Scientist: The surface this nanobody covers spans several helices and the tail of a CARD domain-containing protein from Hyloidea.

The target sequence is: MGNKARGELKGFRLQLVERCSEPLIKGLIDELIDEKILSDAEMETIIQGNALRADKCRLLIDIVIGKGDKSCNKLLQKIREKDPALSEDLGITDNPKNNNNSTLDLIGSSEPQSFFMA

The starting nanobody is: QVQLQESGGGLVQPGGSLRLSCAASGDTSSITSVGWYRQAPGHQRELVAVKFADDGTVYTESVKGRFTISRDNARKMVYLQMNSLKPEDTAVYYCNANEDNDDDDDYYYEDYWGQGTQVTVSS

The two are predicted to dock like this:
Amino acid sequence: MGNKARGELKGFRLQLVERCSEPLIKGLIDELIDEKILSDAEMETIIQGNALRADKCRLLIDIVIGKGDKSCNKLLQKIREKDPALSEDLGITDNPKNNNNSTLDLIGSSEPQSFFMA
Amino acid sequence: QVQLQESGGGLVQPGGSLRLSCAASGDTSSITSVGWYRQAPGHQRELVAVKFADDGTVYTESVKGRFTISRDNARKMVYLQMNSLKPEDTAVYYCNANEDNDDDDDYYYEDYWGQGTQVTVSS
Repeated sequence: MGNKARGELKGFRLQLVERCSEPLIKGLIDELIDEKILSDAEMETIIQGNALRADKCRLLIDIVIGKGDKSCNKLLQKIREKDPALSEDLGITDNPKNNNNSTLDLIGSSEPQSFFMA
Repeated sequence: QVQLQESGGGLVQPGGSLRLSCAASGDTSSITSVGWYRQAPGHQRELVAVKFADDGTVYTESVKGRFTISRDNARKMVYLQMNSLKPEDTAVYYCNANEDNDDDDDYYYEDYWGQGTQVTVSS
């Protein structure tokens, strides 16, 4: 529950979909497979099931958003590492100088980890 | 271990509707998402829809607006309501559940698959 990275990723979504290159998308997928954030089935769907770069990027981002704040933070971290110029242009930083997100009180409390919990 | 059983497939005319069900059993306490994949003969399995523990959903583009994923936590059921069906929706549909034991340690990643239910949309 910290939803800070998730909110940040949602905020960058439109510009990422417009600007992520195909090589960046493939590199991010490879990293997220290594981190066990994406499954092979998800990777196959993103790459093979979508002809357009924008659709690949959109699906990648939306799957990661659904997986939670830690996964979103990893994706943002990997974007900064693999494309620093894009990250700088969009303002994707790991430095919280824009400390608007210093409180976690506004974002819901504990996130359920189990799918079938009531 | 988790077992998944799909039901609700069948033959339907284009424009028709079907509702698929996925019943989960066993130790489901570590499942973090449940979804549907489909596979047509000669094609790779592709994601159709997934629902996450926080109720977020993702759909593949070709089904947006026509398919709806939902769940009943008390019954350990996940559903796929499929409306406005097209011949290209013909496939075996599989329920898929993911178990992610701990993001910080990331020690275990498991996924579980049902045996599938056939959906045929034929004019």

How do they meet?

Colleague: Numbering each chain sequentially, the binder's CDR1, CDR2 and framework gather around target F115 and F116, while CDR2, CDR3 and other framework residues cover the helical region. All structures and binding outcomes here are computed, with no experiment behind them.

Scientist: What happens with S to T at position 29, I to F at 31 and V to F at 58?

Colleague: In CDR1, S29 hydrogen-bonds to target S114 and I31 holds target F115; in CDR2, V58 touches target D62 and I63. This candidate is predicted to bind far worse. No reliable pose emerges, and although crowding is plausible, no single replacement can be blamed.

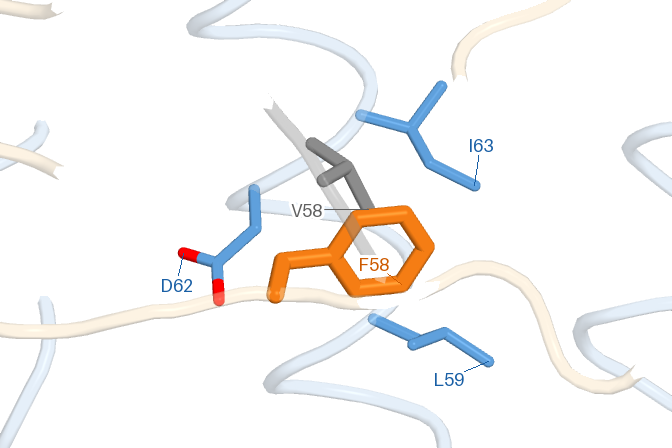
V to F at position 58, with the old side chain gray, the new one orange, and target L59, D62 and I63 blue. Dashes in these pictures mark polar contacts in a single prediction; the text goes by what most predictions agree on, which may be fewer bonds.

Scientist: And A to D at position 53, in CDR2?

Colleague: The alanine grazes target P112 through F115. The modelled interaction gets weaker. The pose is uncertain, but burying a charge here may be costly.

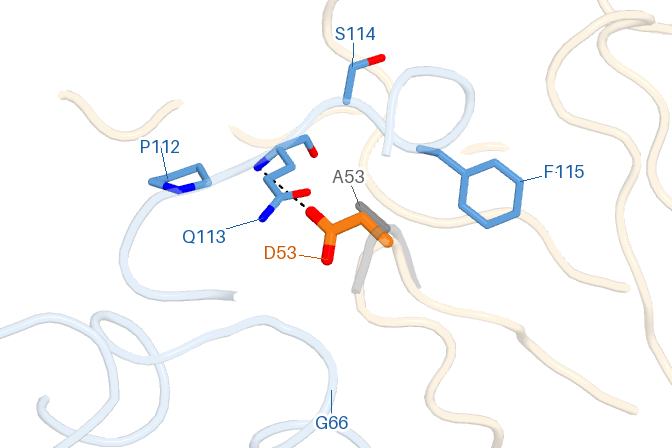
A to D at position 53, near target P112 through F115.

Scientist: What about T to I at position 32, in CDR1?

Colleague: The threonine brushes target Q113 and F115. The replacement is predicted to strengthen binding and is kept. Isoleucine rests against target K67, probably suiting its hydrocarbon stem, and binder Y109 gains a backbone hydrogen bond with target K36.

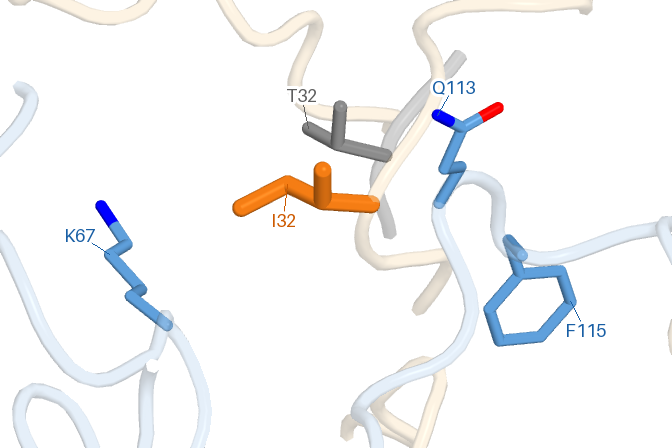
T to I at position 32, near target K67, Q113 and F115.

Scientist: And A to W at position 53?

Colleague: The alanine now touches target P112. This candidate is predicted to bind better and becomes the best design so far. Tryptophan spreads across target E111, P112 and Q113, suggesting that its broad ring covers surface alanine cannot reach.

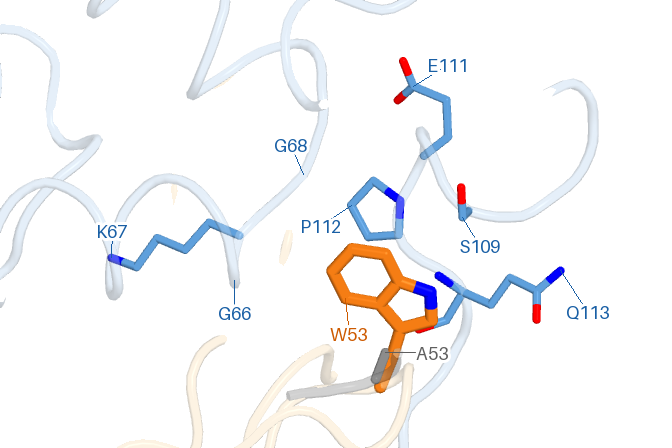
A to W at position 53, near target E111, P112 and Q113.

Scientist: Next door, what does F to Y at position 52 do?

Colleague: The phenylalanine lies against target G66 and K67. Predicted binding weakens sharply. Tyrosine keeps only G66, and binder W53 loses target E111 and P112, so the added hydroxyl may disturb the loop's fit.

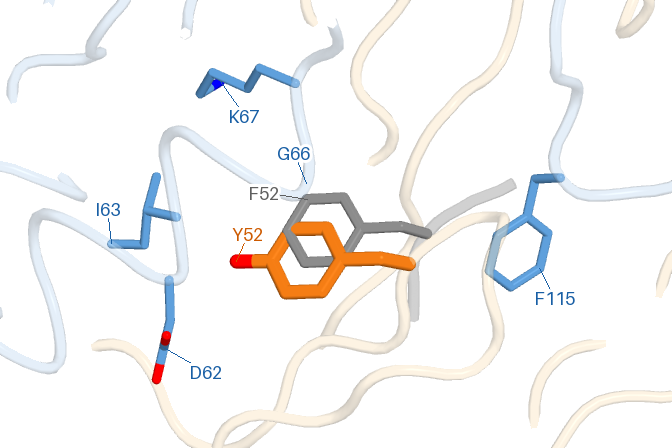
F to Y at position 52, near target G66 and K67.

Scientist: How about W to D at position 53?

Colleague: The tryptophan covers target E111 through Q113. The modelled interaction gets much weaker. Aspartate forms a salt bridge with target R6 and touches Q113 and F115, apparently too little to make up for the ring.

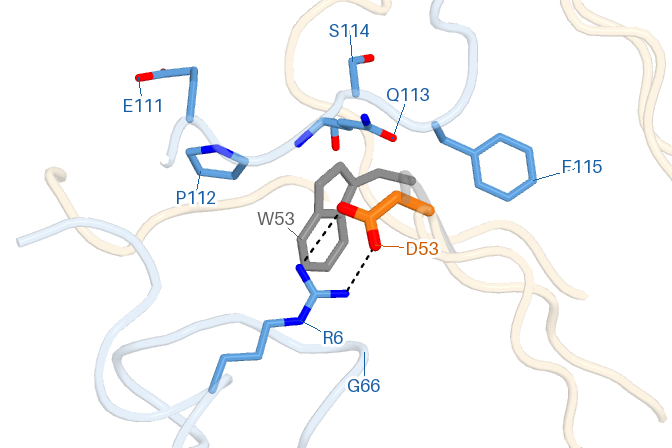
W to D at position 53, near target R6, Q113 and F115.

Scientist: In CDR3, what about Y to V at position 109?

Colleague: The tyrosine touches target I37 and K67 and hydrogen-bonds to K36, K67 and S71. Predicted binding is essentially unchanged, so tyrosine stays. Valine retains I37 and the backbone bond to K36, suggesting that the hydroxyl is dispensable.

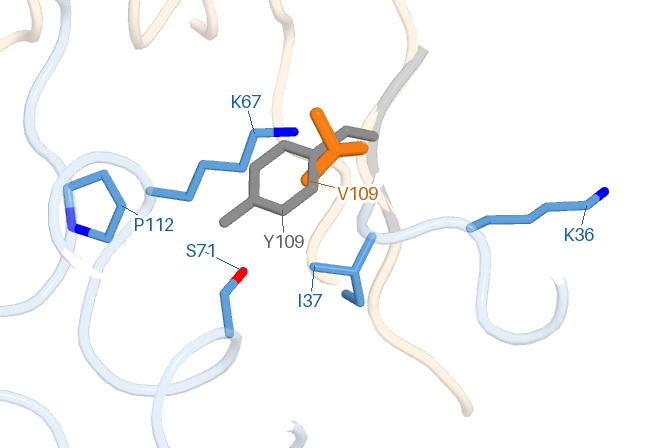
Y to V at position 109, near target K36, I37, K67 and S71.

Scientist: And V to P at position 58?

Colleague: The valine sits against target D62. This replacement is predicted to weaken binding greatly. Proline keeps that contact but may distort the backbone, and binder E61 ends up near the similarly charged target D55.

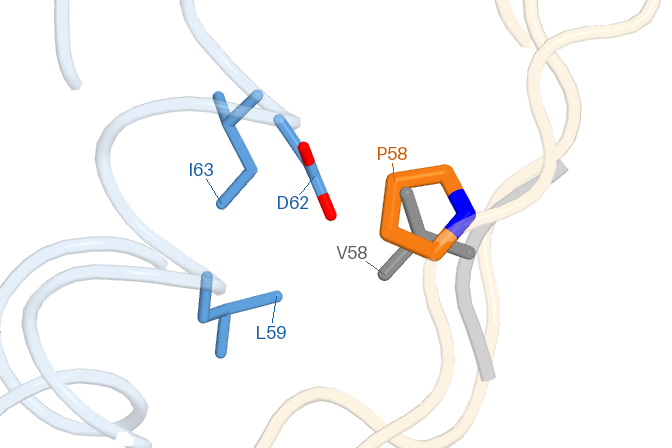
V to P at position 58, near target L59, D62 and I63.

Scientist: What follows from T to D at position 28, in CDR1?

Colleague: The threonine touches target F116 and has a backbone hydrogen bond to S114. The modelled interaction holds about level, and threonine stays. Aspartate preserves both contacts, which perhaps depend little on the side chain, though binder S29 loses its bond to target S114.

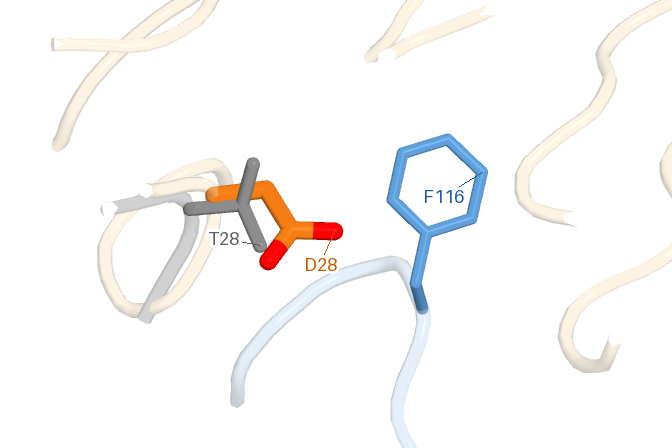
T to D at position 28, near target F116.

Scientist: And D to H at position 111, in CDR3?

Colleague: The aspartate only skims target S39. This candidate is predicted to bind worse. Histidine makes fuller contact with S39, so that contact does not explain the decline; binder E61 again approaching target D55 might contribute.

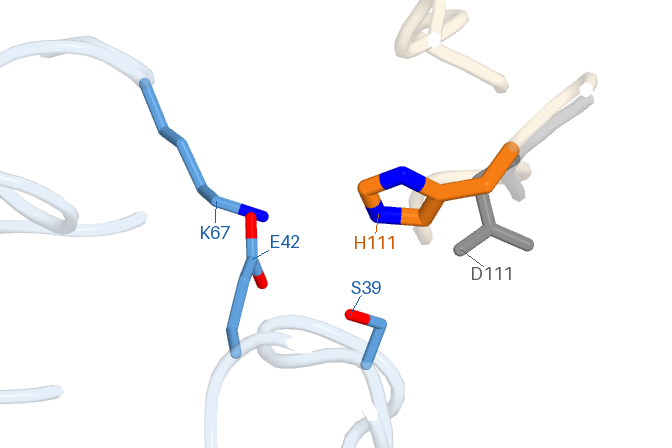
D to H at position 111, near target S39, E42 and K67.

Scientist: What about F to L at position 52?

Colleague: The ring rests on target G66 and K67. The modelled interaction becomes far weaker. No dependable pose remains; leucine is also hydrophobic, but may lack the flat face needed over a glycine.

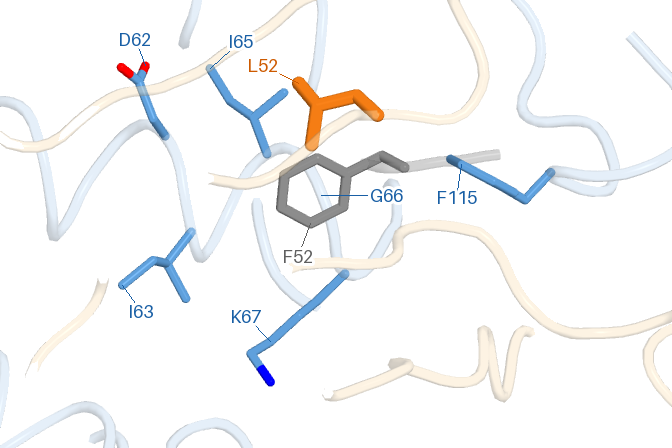
F to L at position 52, near target G66 and K67.

Scientist: And D to G at position 111?

Colleague: The aspartate has just that faint contact with target S39. Glycine is predicted to weaken binding severely. The binder's placement becomes uncertain, possibly because glycine loosens CDR3.

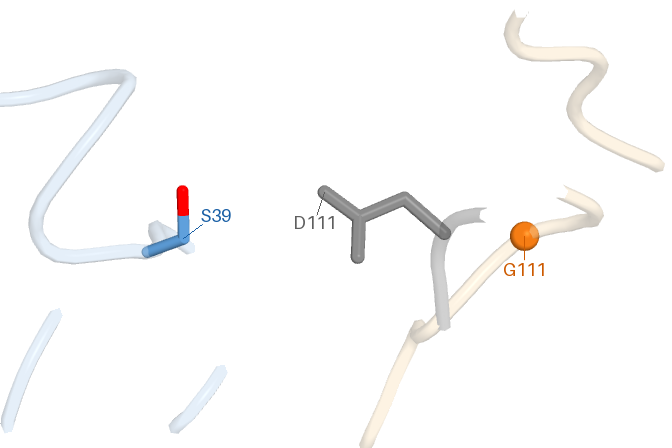
D to G at position 111, near target S39.

Scientist: How does I to A at position 31 fare?

Colleague: The isoleucine leans on target F115, and their backbones share a hydrogen bond. This candidate is predicted to bind much worse. It has no convincing pose, perhaps because alanine is too small to support CDR1 against the tail.

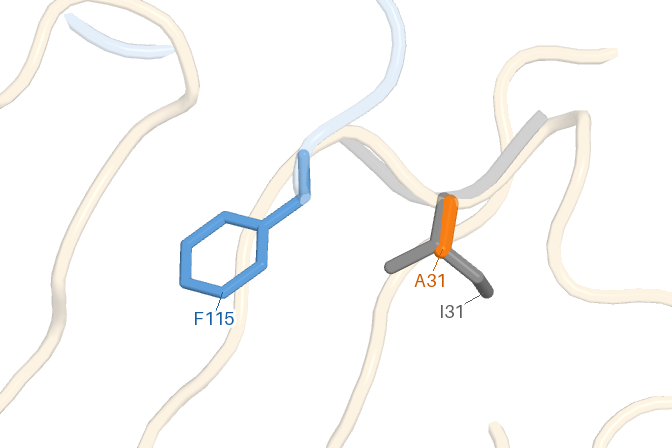
I to A at position 31, laid onto the earlier design's pose beside target F115.

Scientist: What about K to W at position 51, W to I at 53 and N to K at 98 together?

Colleague: In CDR2, K51 touches target F115 and W53 covers target E111 through Q113; in CDR3, N98 grazes target K67. Predicted binding gets far weaker. No trustworthy pose emerges. Crowding, lost ring contact or repulsion between lysines could each contribute.

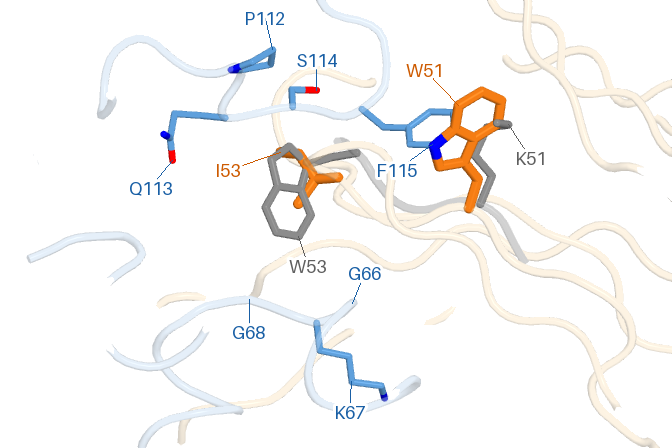
W to I at position 53 and K to W at 51, near target P112 through F115.

Scientist: And I to Q at position 31, S to V at 33 and W to Y at 53?

Colleague: Binder I31 holds target F115, its CDR1 neighbour S33 brushes it, and W53 covers target E111 through Q113. The combination is predicted to weaken binding greatly. The binder shifts, positions 31 and 33 have no stable contact, and tyrosine scarcely reaches target G68. The hold on the tail seems to loosen, though the replacements' effects cannot be separated.

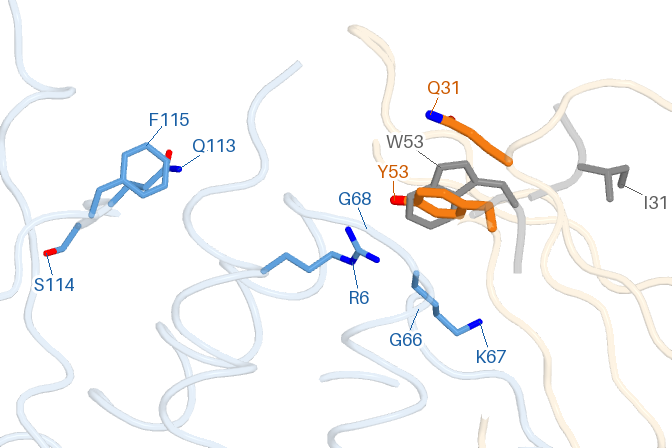
W to Y at position 53 and I to Q at 31, near target G68 and F115.

Scientist: What about I to L at position 31, V to L at 58 and Y to F at 109?

Colleague: The old residues meet target F115, D62, and the K36, I37, K67 and S71 patch, respectively. The modelled interaction gets stronger, and all three carry forward. L31 keeps its backbone bond to target F115, L58 additionally reaches target I63, and F109 keeps its packing without the hydrogen bonds to target K67 and S71. Better hydrophobic fit is plausible, but the credit belongs to the set.

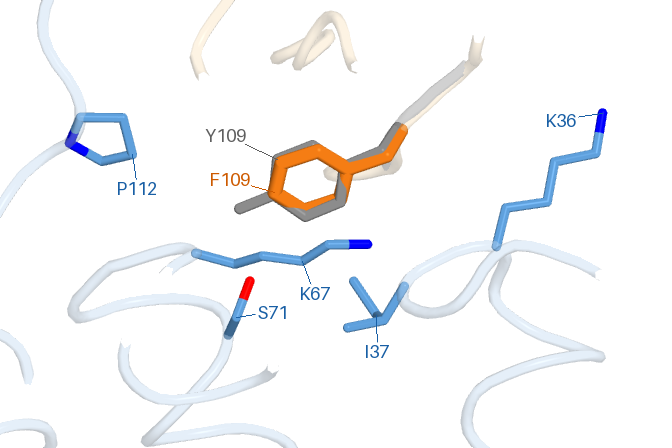
Y to F at position 109, near target K36, I37, K67 and S71.

Scientist: And N to W at position 98?

Colleague: The asparagine now hydrogen-bonds to target K67. This candidate is predicted to bind far worse than the best design so far. Tryptophan touches target L38, S39, E42 and K67 but loses that bond, suggesting that bulk is a poor substitute for a polar partner here.

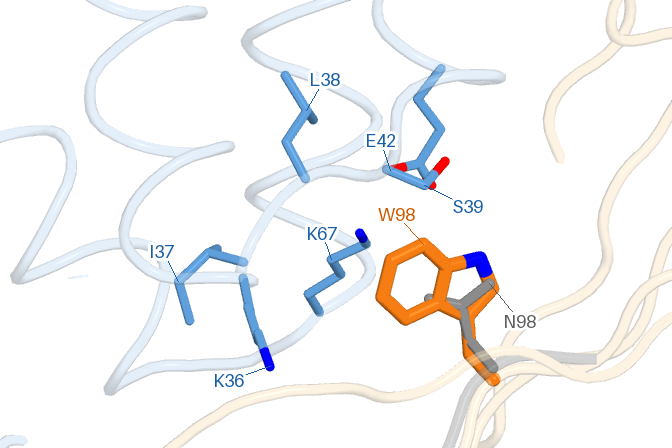
N to W at position 98, near target L38, S39, E42 and K67.

Scientist: Which design comes out best overall?

Colleague: The one carrying L31, I32, W53, L58 and F109, which has a confidently modelled interface and is predicted to bind far better than the start.

Its sequence is: QVQLQESGGGLVQPGGSLRLSCAASGDTSSLISVGWYRQAPGHQRELVAVKFWDDGTLYTESVKGRFTISRDNARKMVYLQMNSLKPEDTAVYYCNANEDNDDDDDYYFEDYWGQGTQVTVSS

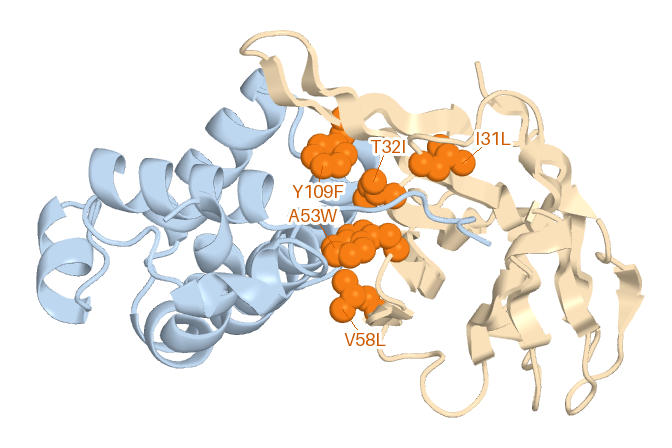
The whole final complex, with the target pale blue, the binder pale orange and side chains that differ from the start as orange spheres.

Scientist: So what does this target want from a binder?

Colleague: The predictions favor enclosing target F115 and F116 with CDR1, K51 and the framework, with isoleucine or leucine at binder position 31. They favor isoleucine at 32 against target K67, phenylalanine at 52 over target G66, and tryptophan at 53 across target E111 through Q113. Leucine fits at 58, and 109 accepts a hydrophobic residue without a hydroxyl. Around these, binder N98 hydrogen-bonds to target K67, while binder R45, D54 and D102 pair with target E44, R6 and K70, though no candidate tests those salt bridges.

The predictions argue against alanine at binder position 31, tyrosine or leucine at 52, aspartate at 53, proline at 58, tryptophan at 98, and histidine or glycine at 111, even though the aspartate there hardly meets the target.